The target is an ELYS-like domain-containing protein from cyanobacteria (Cyanophyceae), and the sequence used may represent just one of its domains.

Target sequence: MRGIEGLIEQKEAELESSGIFDNTRRVYNKYVDLAVQGDIEALKRALFLWWFDFAEPSFLTGLHQLDGWEVLEQLEALASTNKLDKELKWMLPYYYSITDYYFDAVLENEGQALRKFLDENKNTSLPCKDLLSASLEGRGQMADYWLSILS

Starting binder, a 73-residue minibinder: MSELERRAEEYVDELKRLARENGDNPYVVHYARTLGNQFKRAKSDKAKKRILERLKTVVDILEEEYLEEQLLQ

Backbone model:
């Protein structure tokens, strides 16, 4: 008998047998390594992958169980020093507005500056696609998602 | 209320029904929330239509899964 958990397990097995499951985790871990070294583009891509893995139905994407703590630590450091850049200032509120409870669960009692930023900016508008399409080109799965959501 | 908004509400309501009829399944409750929220945040009809198609796909898959479960009981 299947159930939704069985659909998730079946999808994970498909991704594992094809190597996609391992590749996604490897790509994420590489972005996290680069982000910890200060690479802001890698931080944005890691943040997207961590968020997307939770936000999308698991029987479509598989649960990779990506660990978001280091990503959120880097974002906290940027928030606490007022160094969140223009893209993060609209990307973060968007992700938060979809899955605020996931950010809260991972942060628990930490991330005070990041939490303050998210709470104060939760209604931030998304930018116009026409202004961003060239800047998004060639930036992996993150860019594909944003091009699909932005008008 | 626009046609796209009405259709999205119908699919979200169907996911909520599927959750209630299947033990308040937490994955189904979660999918209703995340896809519904993405629909609300999308700014264009084109983006909303893409999310609506995703909602329909999820509903269709889950309805078929639960029908198969009923037939195999």
């Amino acid at each position: 008998m299947r159930g939704i958990e069985g659909l998730i397990e079946q999808k994970e097995a498909e991704l594992e047998s094809s190597g996609i499951f391992d590749n996604t985790r490897r790509v994420y871990n590489k972005y996290v390594d680069l982000a910890v070294q200060g690479d802001i583009e890698a931080l944005k891509r890691a943040l997207f992958l961590w968020w997307f893995d939770f936000a999308e139905p698991s029987f479509l994407t598989g649960l990779h169980q990506l660990d978001g703590w280091e990503v959120l630590e880097q974002l906290e450091a940027l928030a606490s020093t007022n160094k969140l850049d223009k893209e993060l200032k609209w990307m973060l509120p968007y992700y938060y507005s979809i899955t605020d409870y996931y950010f809260d669960a991972v942060l628990e009692n930490e991330g005070q500056a990041l939490r303050k930023f998210l709470d104060e900016n939760k209604n931030t508008s998304l930018p116009c696609k026409d202004l961003l399409s060239a800047s998004l080109e060639g930036r992996g799965q993150m860019a594909d998602y944003w091009l699909s959501i932005l008008s | 209320m626009s046609e796209l908004e009405r259709r999205a509400e119908e699919y979200v309501d169907e996911l909520k029904r599927l959750a209630r009829e299947n033990g308040d399944n937490p994955y189904v409750v979660h999918y209703a929330r995340t896809l519904g929220n993405q629909f609300k945040r999308a700014k264009s009809d084109k983006a909303k239509k893409r999310i609506l198609e995703r909602l329909k796909t999820v509903v269709d898959i889950l309805e078929e899964e639960y029908l198969e479960e009923q037939l195999l009981q």

The site is largely helical. It includes the target's Phe54 to Leu60 stretch, flanked by Tyr94, Ile98 and Tyr101, with Tyr145, Ser148 and Ile149 from the C-terminal end and Leu7 from the N-terminal helix. The binder meets this surface with its second and third helices. All structures and outcomes here come from a predictive model, and none from experiment. Each round edits the baseline, the best design so far, and is judged against it.

## Round 1: positions 37 and 58

With Asn37→Phe/Val58→Ser, the binder is far less likely to bind, by the model. Asn37, on helix 2, hydrogen-bonds to the backbone of target Ile98, while Val58, on helix 3, rests against target Phe59. Phenylalanine cannot make that bond, and serine offers little to an aromatic ring. The variant has no reliable placement, and either edit could be responsible.

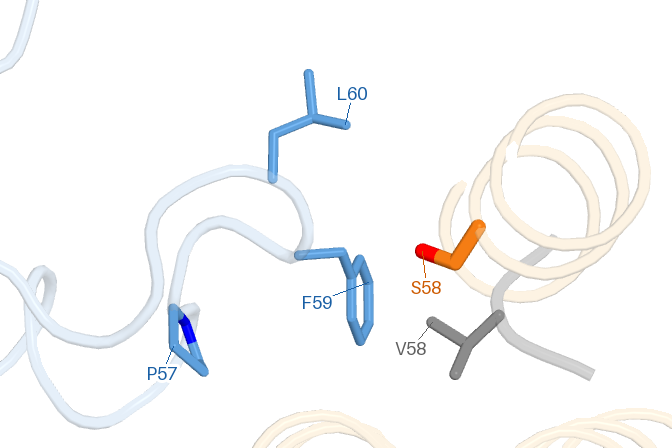
Val58→Ser near target Pro57, Phe59 and Leu60, with the old side chain gray, the new one orange and target residues blue. Each close-up shows one of several predicted models, with close polar atoms joined by dashes; the discussion ignores those that don't recur across predictions.

## Round 2: position 34

Thr34→Leu is predicted to be strongly deleterious. The helix 2 threonine lies against target Ala55 and hydrogen-bonds to its backbone, whereas the leucine variant cannot be docked with confidence. A larger side chain with no hydroxyl probably suits this close polar contact poorly.

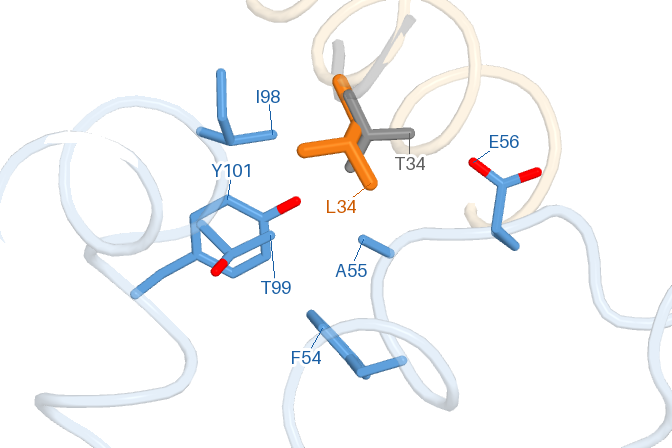
Thr34→Leu, overlaid on the earlier design's pose, near target Phe54, Ala55 and Ile98.

## Round 3: positions 54 and 66

Arg54→Tyr/Tyr66→Leu gives a much poorer predicted binder. On helix 3, Arg54 forms a salt bridge with target Glu56 and touches target Leu60, while Tyr66 only grazes target Ile4. No dependable complex emerges. Loss of the charge pair is the likelier cause, although the edits are not separated.

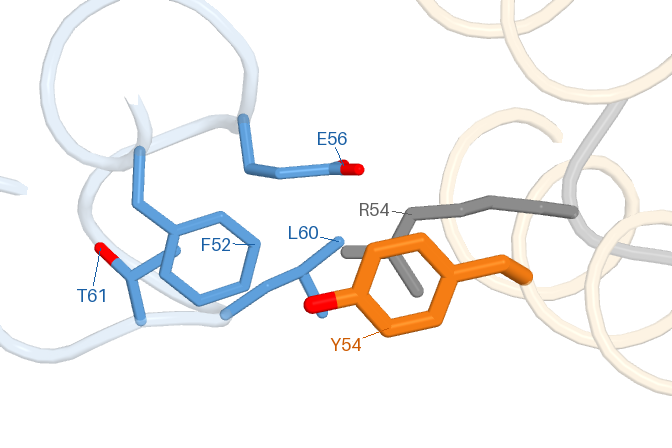
Arg54→Tyr beside target Glu56 and Leu60.

## Round 4: position 47

The predicted effect of Ala47→Leu is strongly negative. Both side chains reach target Ile149 from helix 3, but with leucine the binder's Ile51 loses that residue and its Arg50 no longer rests against target Ser148. Binder Gln38 also trades its bond to target Tyr145 for the backbone of target Ala55. The added bulk seems to push neighbouring contacts apart. The starting design remains the baseline.

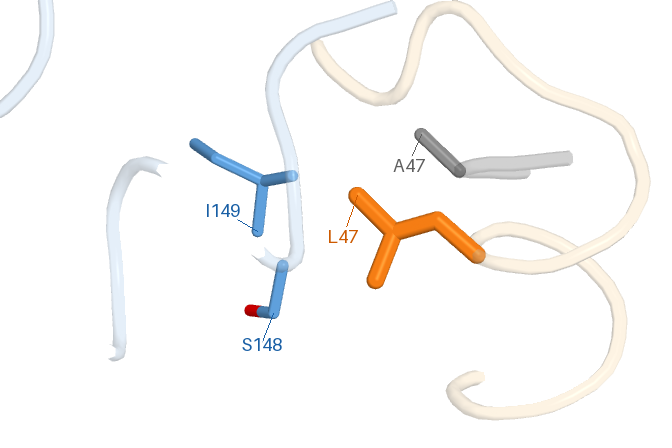
Ala47→Leu next to target Ser148 and Ile149.

## Round 5: positions 35 and 41

Leu35→Phe/Arg41→Leu is predicted to strengthen binding. Both positions are on helix 2. Leu35 has no persistent partner, whereas phenylalanine reaches target Glu56 and Pro57, and binder Val58 now meets that proline too. Leu41 gives up arginine's hydrogen bonds to target Ser97 and the Thr124 backbone but retains target Tyr94 and Ile98.

Aromatic rings sit well against proline, and leucine suits a nonpolar patch, so either edit may contribute. Both enter the baseline.

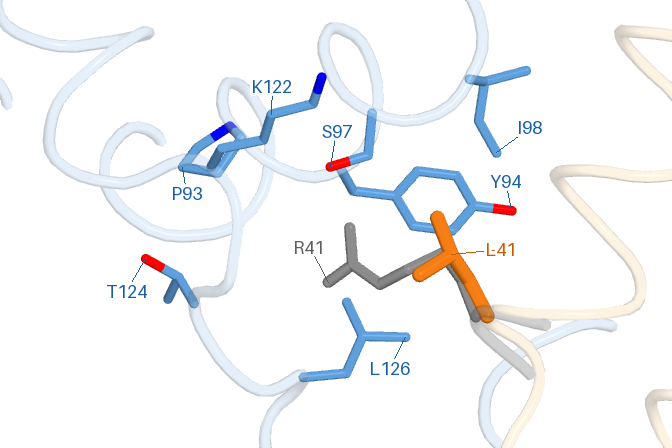
Arg41→Leu among target Tyr94, Ser97, Ile98 and Thr124.

## Round 6: position 61

Ile61→Gln is predicted to be neutral. The helix 3 isoleucine touches target Lys11 and Phe59, and glutamine keeps only Phe59. Its methylene groups may supply enough nonpolar surface for this position. The baseline retains isoleucine.

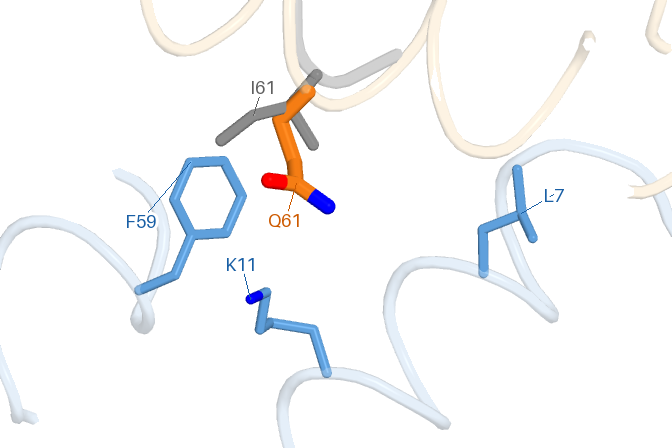
Ile61→Gln near target Leu7, Lys11 and Phe59.

## Round 7: positions 22 and 34

Asn22→Leu/Thr34→Asn leaves predicted binding about the same. Position 22, on helix 1, touches target Ile4 with either side chain. Asn34 loses threonine's contact with target Ile98 but hydrogen-bonds to the backbones of target Phe54 and Ala55, while binder His30 loses its bonds to target Phe54 and Tyr101. Set beside round 2, this suggests that position 34 needs a compact hydrogen-bonding group. Neither edit is kept.

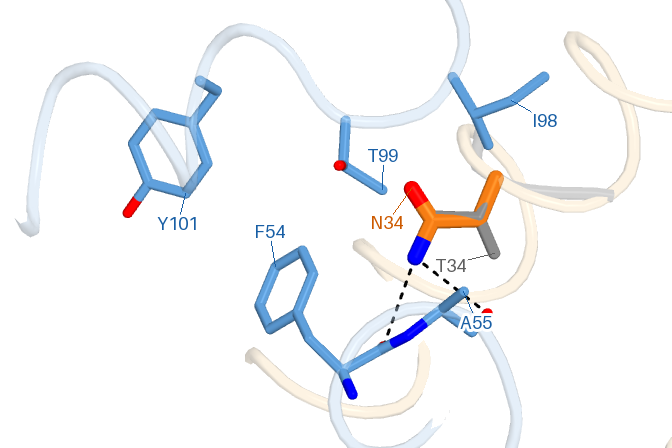
Thr34→Asn beside target Phe54, Ala55 and Ile98.

## Round 8: positions 30 and 38

By the model, His30→Ala/Gln38→Met makes binding much less likely. Both edits remove polar groups from helix 2. His30 hydrogen-bonds to target Tyr101 and the Phe54 backbone, and Gln38 to target Glu56 and Tyr145. Neither replacement can reproduce those bonds, and the model finds no convincing arrangement for the complex. This round alone cannot say which loss matters more.

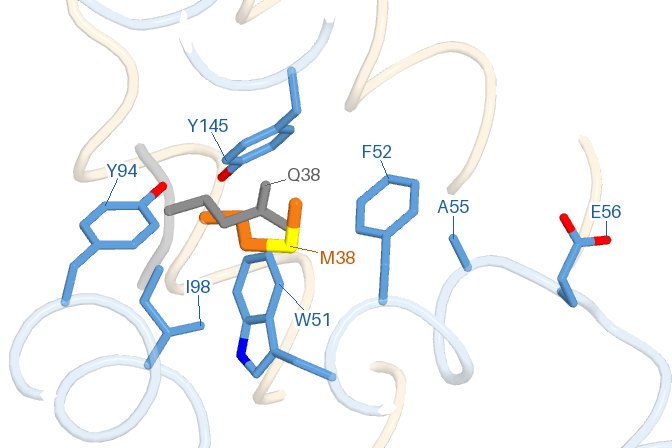
Gln38→Met near target Glu56, Ile98 and Tyr145.

## Round 9: positions 27 and 38

Tyr27→Arg/Gln38→Met has essentially no predicted effect. On helix 2, Tyr27 touches target Glu5 and Ile8; arginine keeps Ile8 and forms salt bridges with target Glu5 and Glu12. Met38 lies against target Glu56 and Ile98 without glutamine's hydrogen bonds. Its tolerance here points toward His30→Ala as the main problem in round 8, although the new salt bridges could mask a cost. The baseline is unchanged.

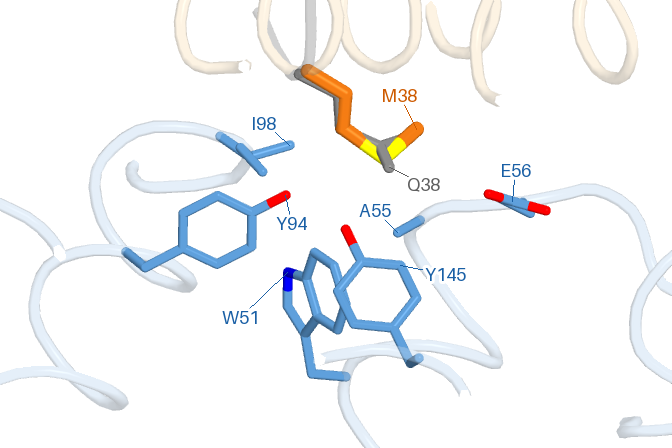
Gln38→Met amid target Trp51, Glu56, Ile98 and Tyr145.

## Round 10: positions 22 and 41

The Asn22→Arg/Leu41→Tyr variant is about as likely to bind as the baseline, by the model. Arg22 loses asparagine's contact with target Ile4, and Tyr41 keeps target Ile98 while exchanging Tyr94 for Ser97. Binder Tyr27 also leaves target Glu5 and Ile8. These contacts appear dispensable, and position 41 seems to have room for a ring. The pair is set aside.

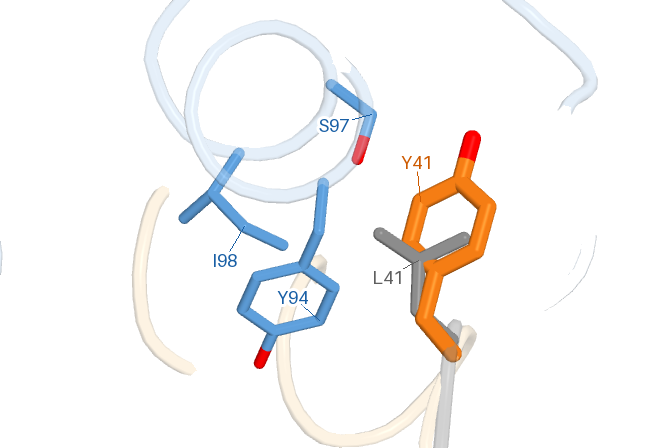
Leu41→Tyr by target Tyr94, Ser97 and Ile98.

## Round 11: positions 22 and 30

Asn22→Leu/His30→Asn yields a better predicted binder. Asn30 preserves histidine's hydrogen bonds to target Tyr101 and the Phe54 backbone, though it no longer leans on Tyr101. Leu22 only brushes target Ile4.

The small amide may make the same bonds with a better fit. Leu22 also appeared in the neutral round 7, which hints at Asn30 as the source without isolating it, and no added contact explains the gain. Both edits are carried forward.

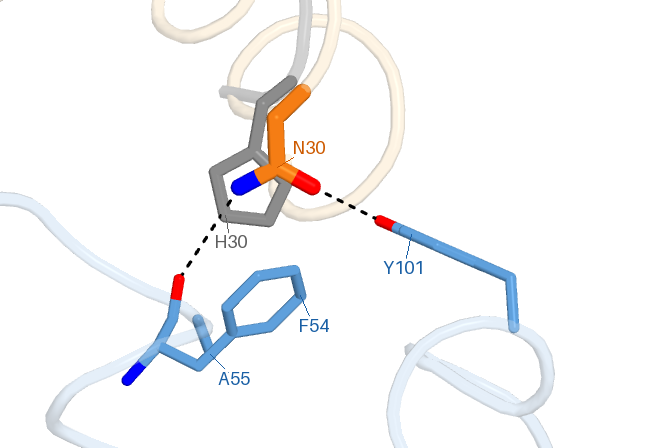
His30→Asn beside target Phe54, Ala55 and Tyr101.

## Round 12: position 62

For Leu62→Tyr, the predicted effect is positive. Leucine on helix 3 touches target Ile4, whereas tyrosine reaches target Ile8 and Phe59. The larger ring plausibly covers this hydrophobic surface more fully, outweighing the loss of contact between binder Ile61 and target Leu7. As the only edit, it can take the credit, and it joins the baseline.

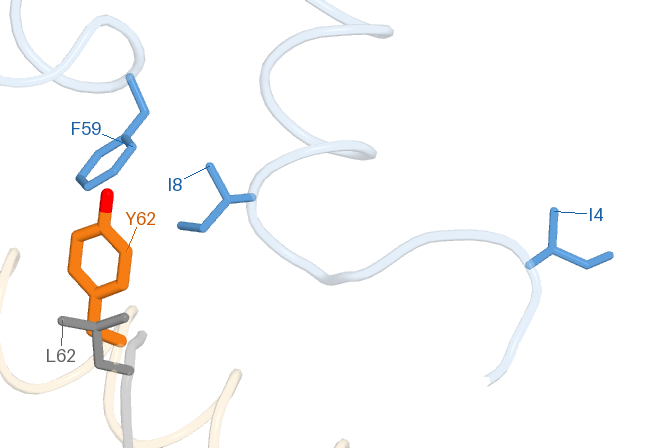
Leu62→Tyr near target Ile4, Ile8 and Phe59.

## Round 13: position 37

Asn37→Tyr is predicted to weaken binding greatly. The ring touches target Tyr94 and Ile98 but gives up the hydrogen bond to the Ile98 backbone, which binder Arg33 takes over. Binder Gln38 and Leu41 lose Ile98, and binder Phe35 loses target Pro57. An aromatic side chain here seems to unsettle the seating of helix 2, which would also fit round 1. Asn37 stays.

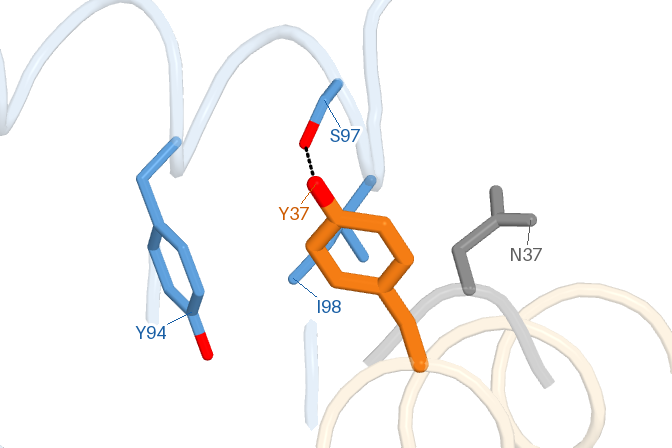
Asn37→Tyr next to target Tyr94, Ser97 and Ile98.

## Round 14: positions 30 and 68

Asn30→Asp/Glu68→Asp is predicted to be highly deleterious. Asp30 makes only marginal contact with target Phe54 and Tyr101, and asparagine's hydrogen bonds disappear. On helix 3, position 68 loses a faint contact with target Leu7. Position 30 is the likelier cause: unlike histidine or asparagine, charged aspartate cannot donate to a backbone carbonyl, and neither could the alanine of round 8.

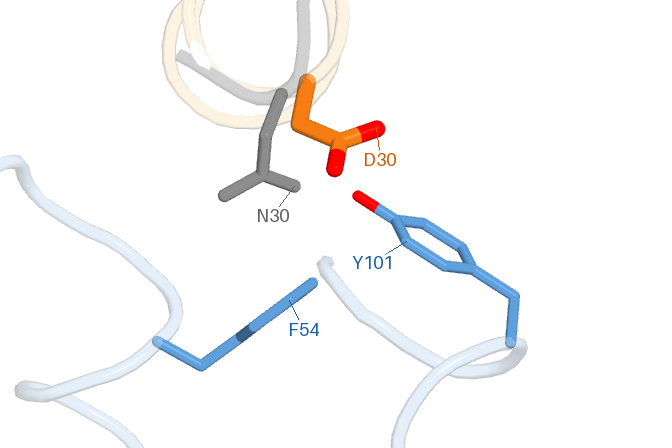
Asn30→Asp facing target Phe54 and Tyr101.

## Round 15: positions 41 and 72

Predicted binding changes little with Leu41→Met/Leu72→Lys. Methionine meets target Tyr94 and Ile98 just as leucine does. At the end of helix 3, where Leu72 has no lasting partner, lysine touches target Ile4 and hydrogen-bonds to the Glu5 backbone. Such terminal contacts may be too mobile to add much, and neither edit is adopted.

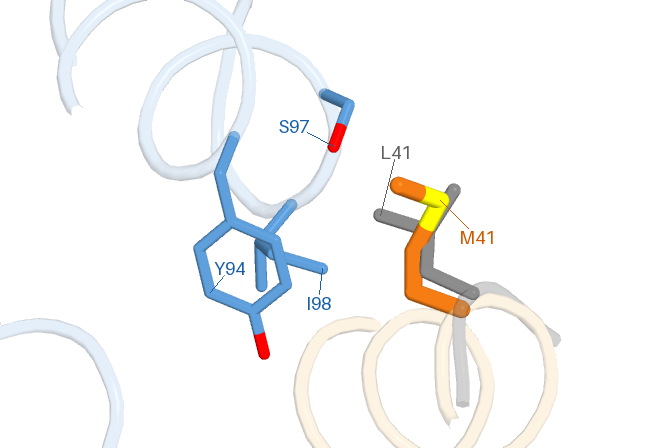
Leu41→Met against target Tyr94, Ser97 and Ile98.

## Round 16: positions 38 and 50

Gln38→Arg/Arg50→Thr produces a far poorer predicted binder. Gln38 bonds to target Glu56 and Tyr145, while Arg50, on helix 3, lies along target Ser148 and bonds to its backbone. The variant's placement is uncertain. Since methionine was tolerated at position 38, arginine's charge or bulk beside target Ile98 is a plausible problem, but the shortened side chain at 50 could also contribute.

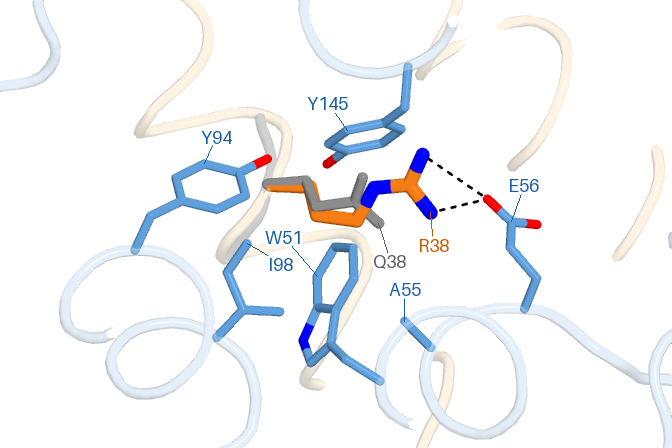
Gln38→Arg among target Trp51, Glu56, Ile98 and Tyr145.

## Round 17: position 50

The predicted effect of Arg50→Ile is negligible. Isoleucine stays against target Ser148 without the backbone hydrogen bond, while binder Lys46 gains target Ser151 and binder Leu72 gains target Ile4. The bond therefore seems optional, which shifts suspicion in round 16 toward Arg38, although threonine is never tested alone. The baseline keeps Arg50.

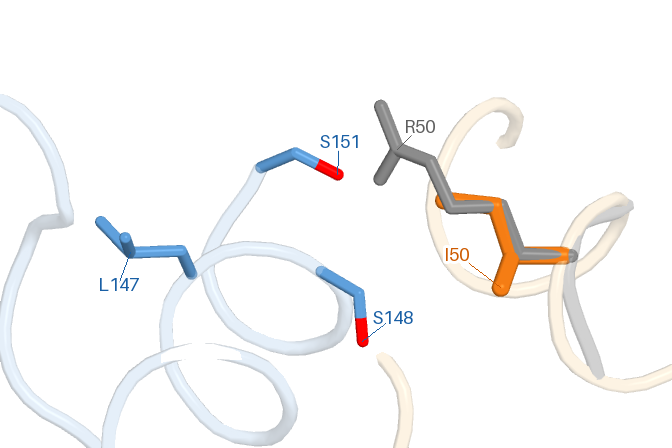
Arg50→Ile near target Leu147, Ser148 and Ser151.

## Round 18: positions 41 and 64

Leu41→Met/Glu64→Arg is predicted to neither strengthen nor weaken binding appreciably. Met41 again preserves the contacts with target Tyr94 and Ile98. On helix 3, position 64 touches target Leu7 with either charge, suggesting that the aliphatic stem of the side chain makes the contact. The baseline stands.

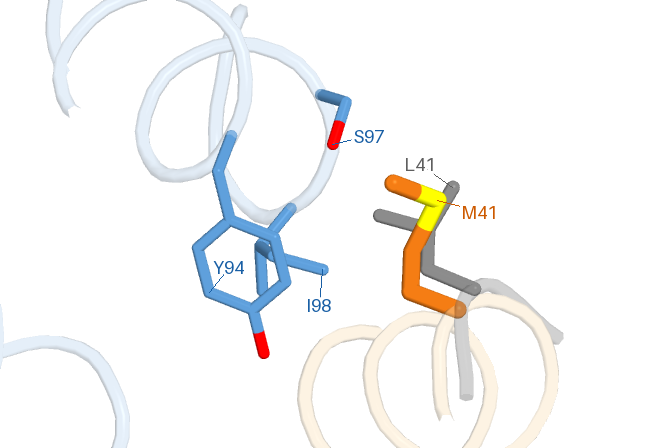
Leu41→Met alongside target Tyr94, Ser97 and Ile98.

## Round 19: positions 41 and 65

With Leu41→Met/Glu65→Trp, the predicted effect is neutral. Met41 adds target Ser97 to its usual partners. Glu65, on helix 3, forms a salt bridge with target Arg2, touches Gly6 and bonds to the Leu7 backbone; tryptophan instead lies against target Ile8, Lys11 and Phe59. Binder Ile61 loses target Lys11, and binder Glu64 loses target Leu7. The new nonpolar contacts may simply offset what is given up, and the edits are not retained.

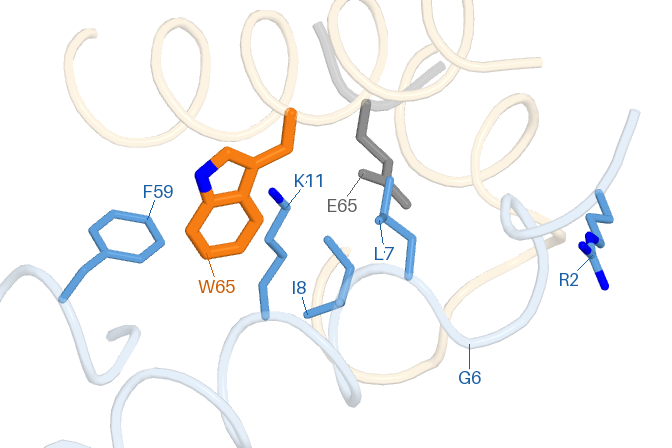
Glu65→Trp near target Arg2, Leu7, Ile8, Lys11 and Phe59.

## The best design and what the target favors

The best design is the baseline set in round 12, carrying Asn22→Leu/His30→Asn/Leu35→Phe/Arg41→Leu/Leu62→Tyr. It is a far better predicted binder than the starting design, and its interface is modelled with confidence.

Final sequence: MSELERRAEEYVDELKRLARELGDNPYVVNYARTFGNQFKLAKSDKAKKRILERLKTVVDIYEEEYLEEQLLQ

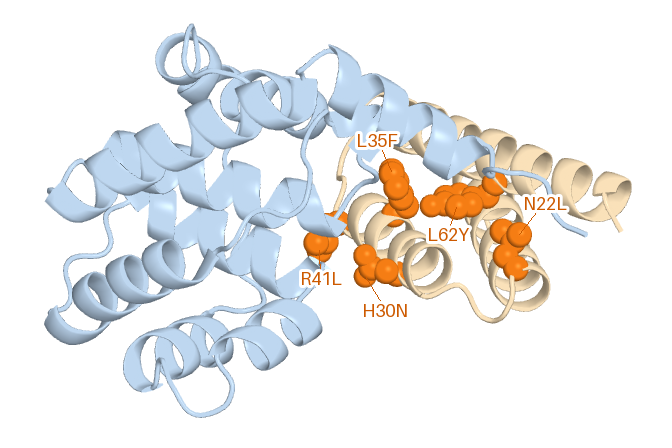
The whole final complex, with the target pale blue, the binder pale orange and side chains that differ from the start as orange spheres.

The predictions favor compact, uncharged hydrogen-bond donors along helix 2, facing the target's backbone: asparagine at binder position 30 for target Phe54 and Tyr101, threonine or asparagine at 34 for target Ala55, and asparagine at 37 for target Ile98. Around these they favor nonpolar coverage. Tyrosine at 62, against target Ile8 and Phe59, has the clearest support. Phenylalanine at 35 over target Pro57 and leucine at 41 by target Tyr94 and Ile98 are supported as a pair. On helix 3, a small residue at 47 suits target Ile149, and Arg54 and Val58 appear worth keeping for target Glu56 and Phe59, though each was changed only alongside another edit.

Binder positions 22, 27, 41, 50, 61, 64, 65 and 72 tolerate the alternatives seen in the neutral rounds, where new contacts bring no net predicted gain. The predictions argue against leucine at 34 or 47 and an aromatic ring at 37 and, less directly, against alanine or aspartate at 30 and arginine at 38.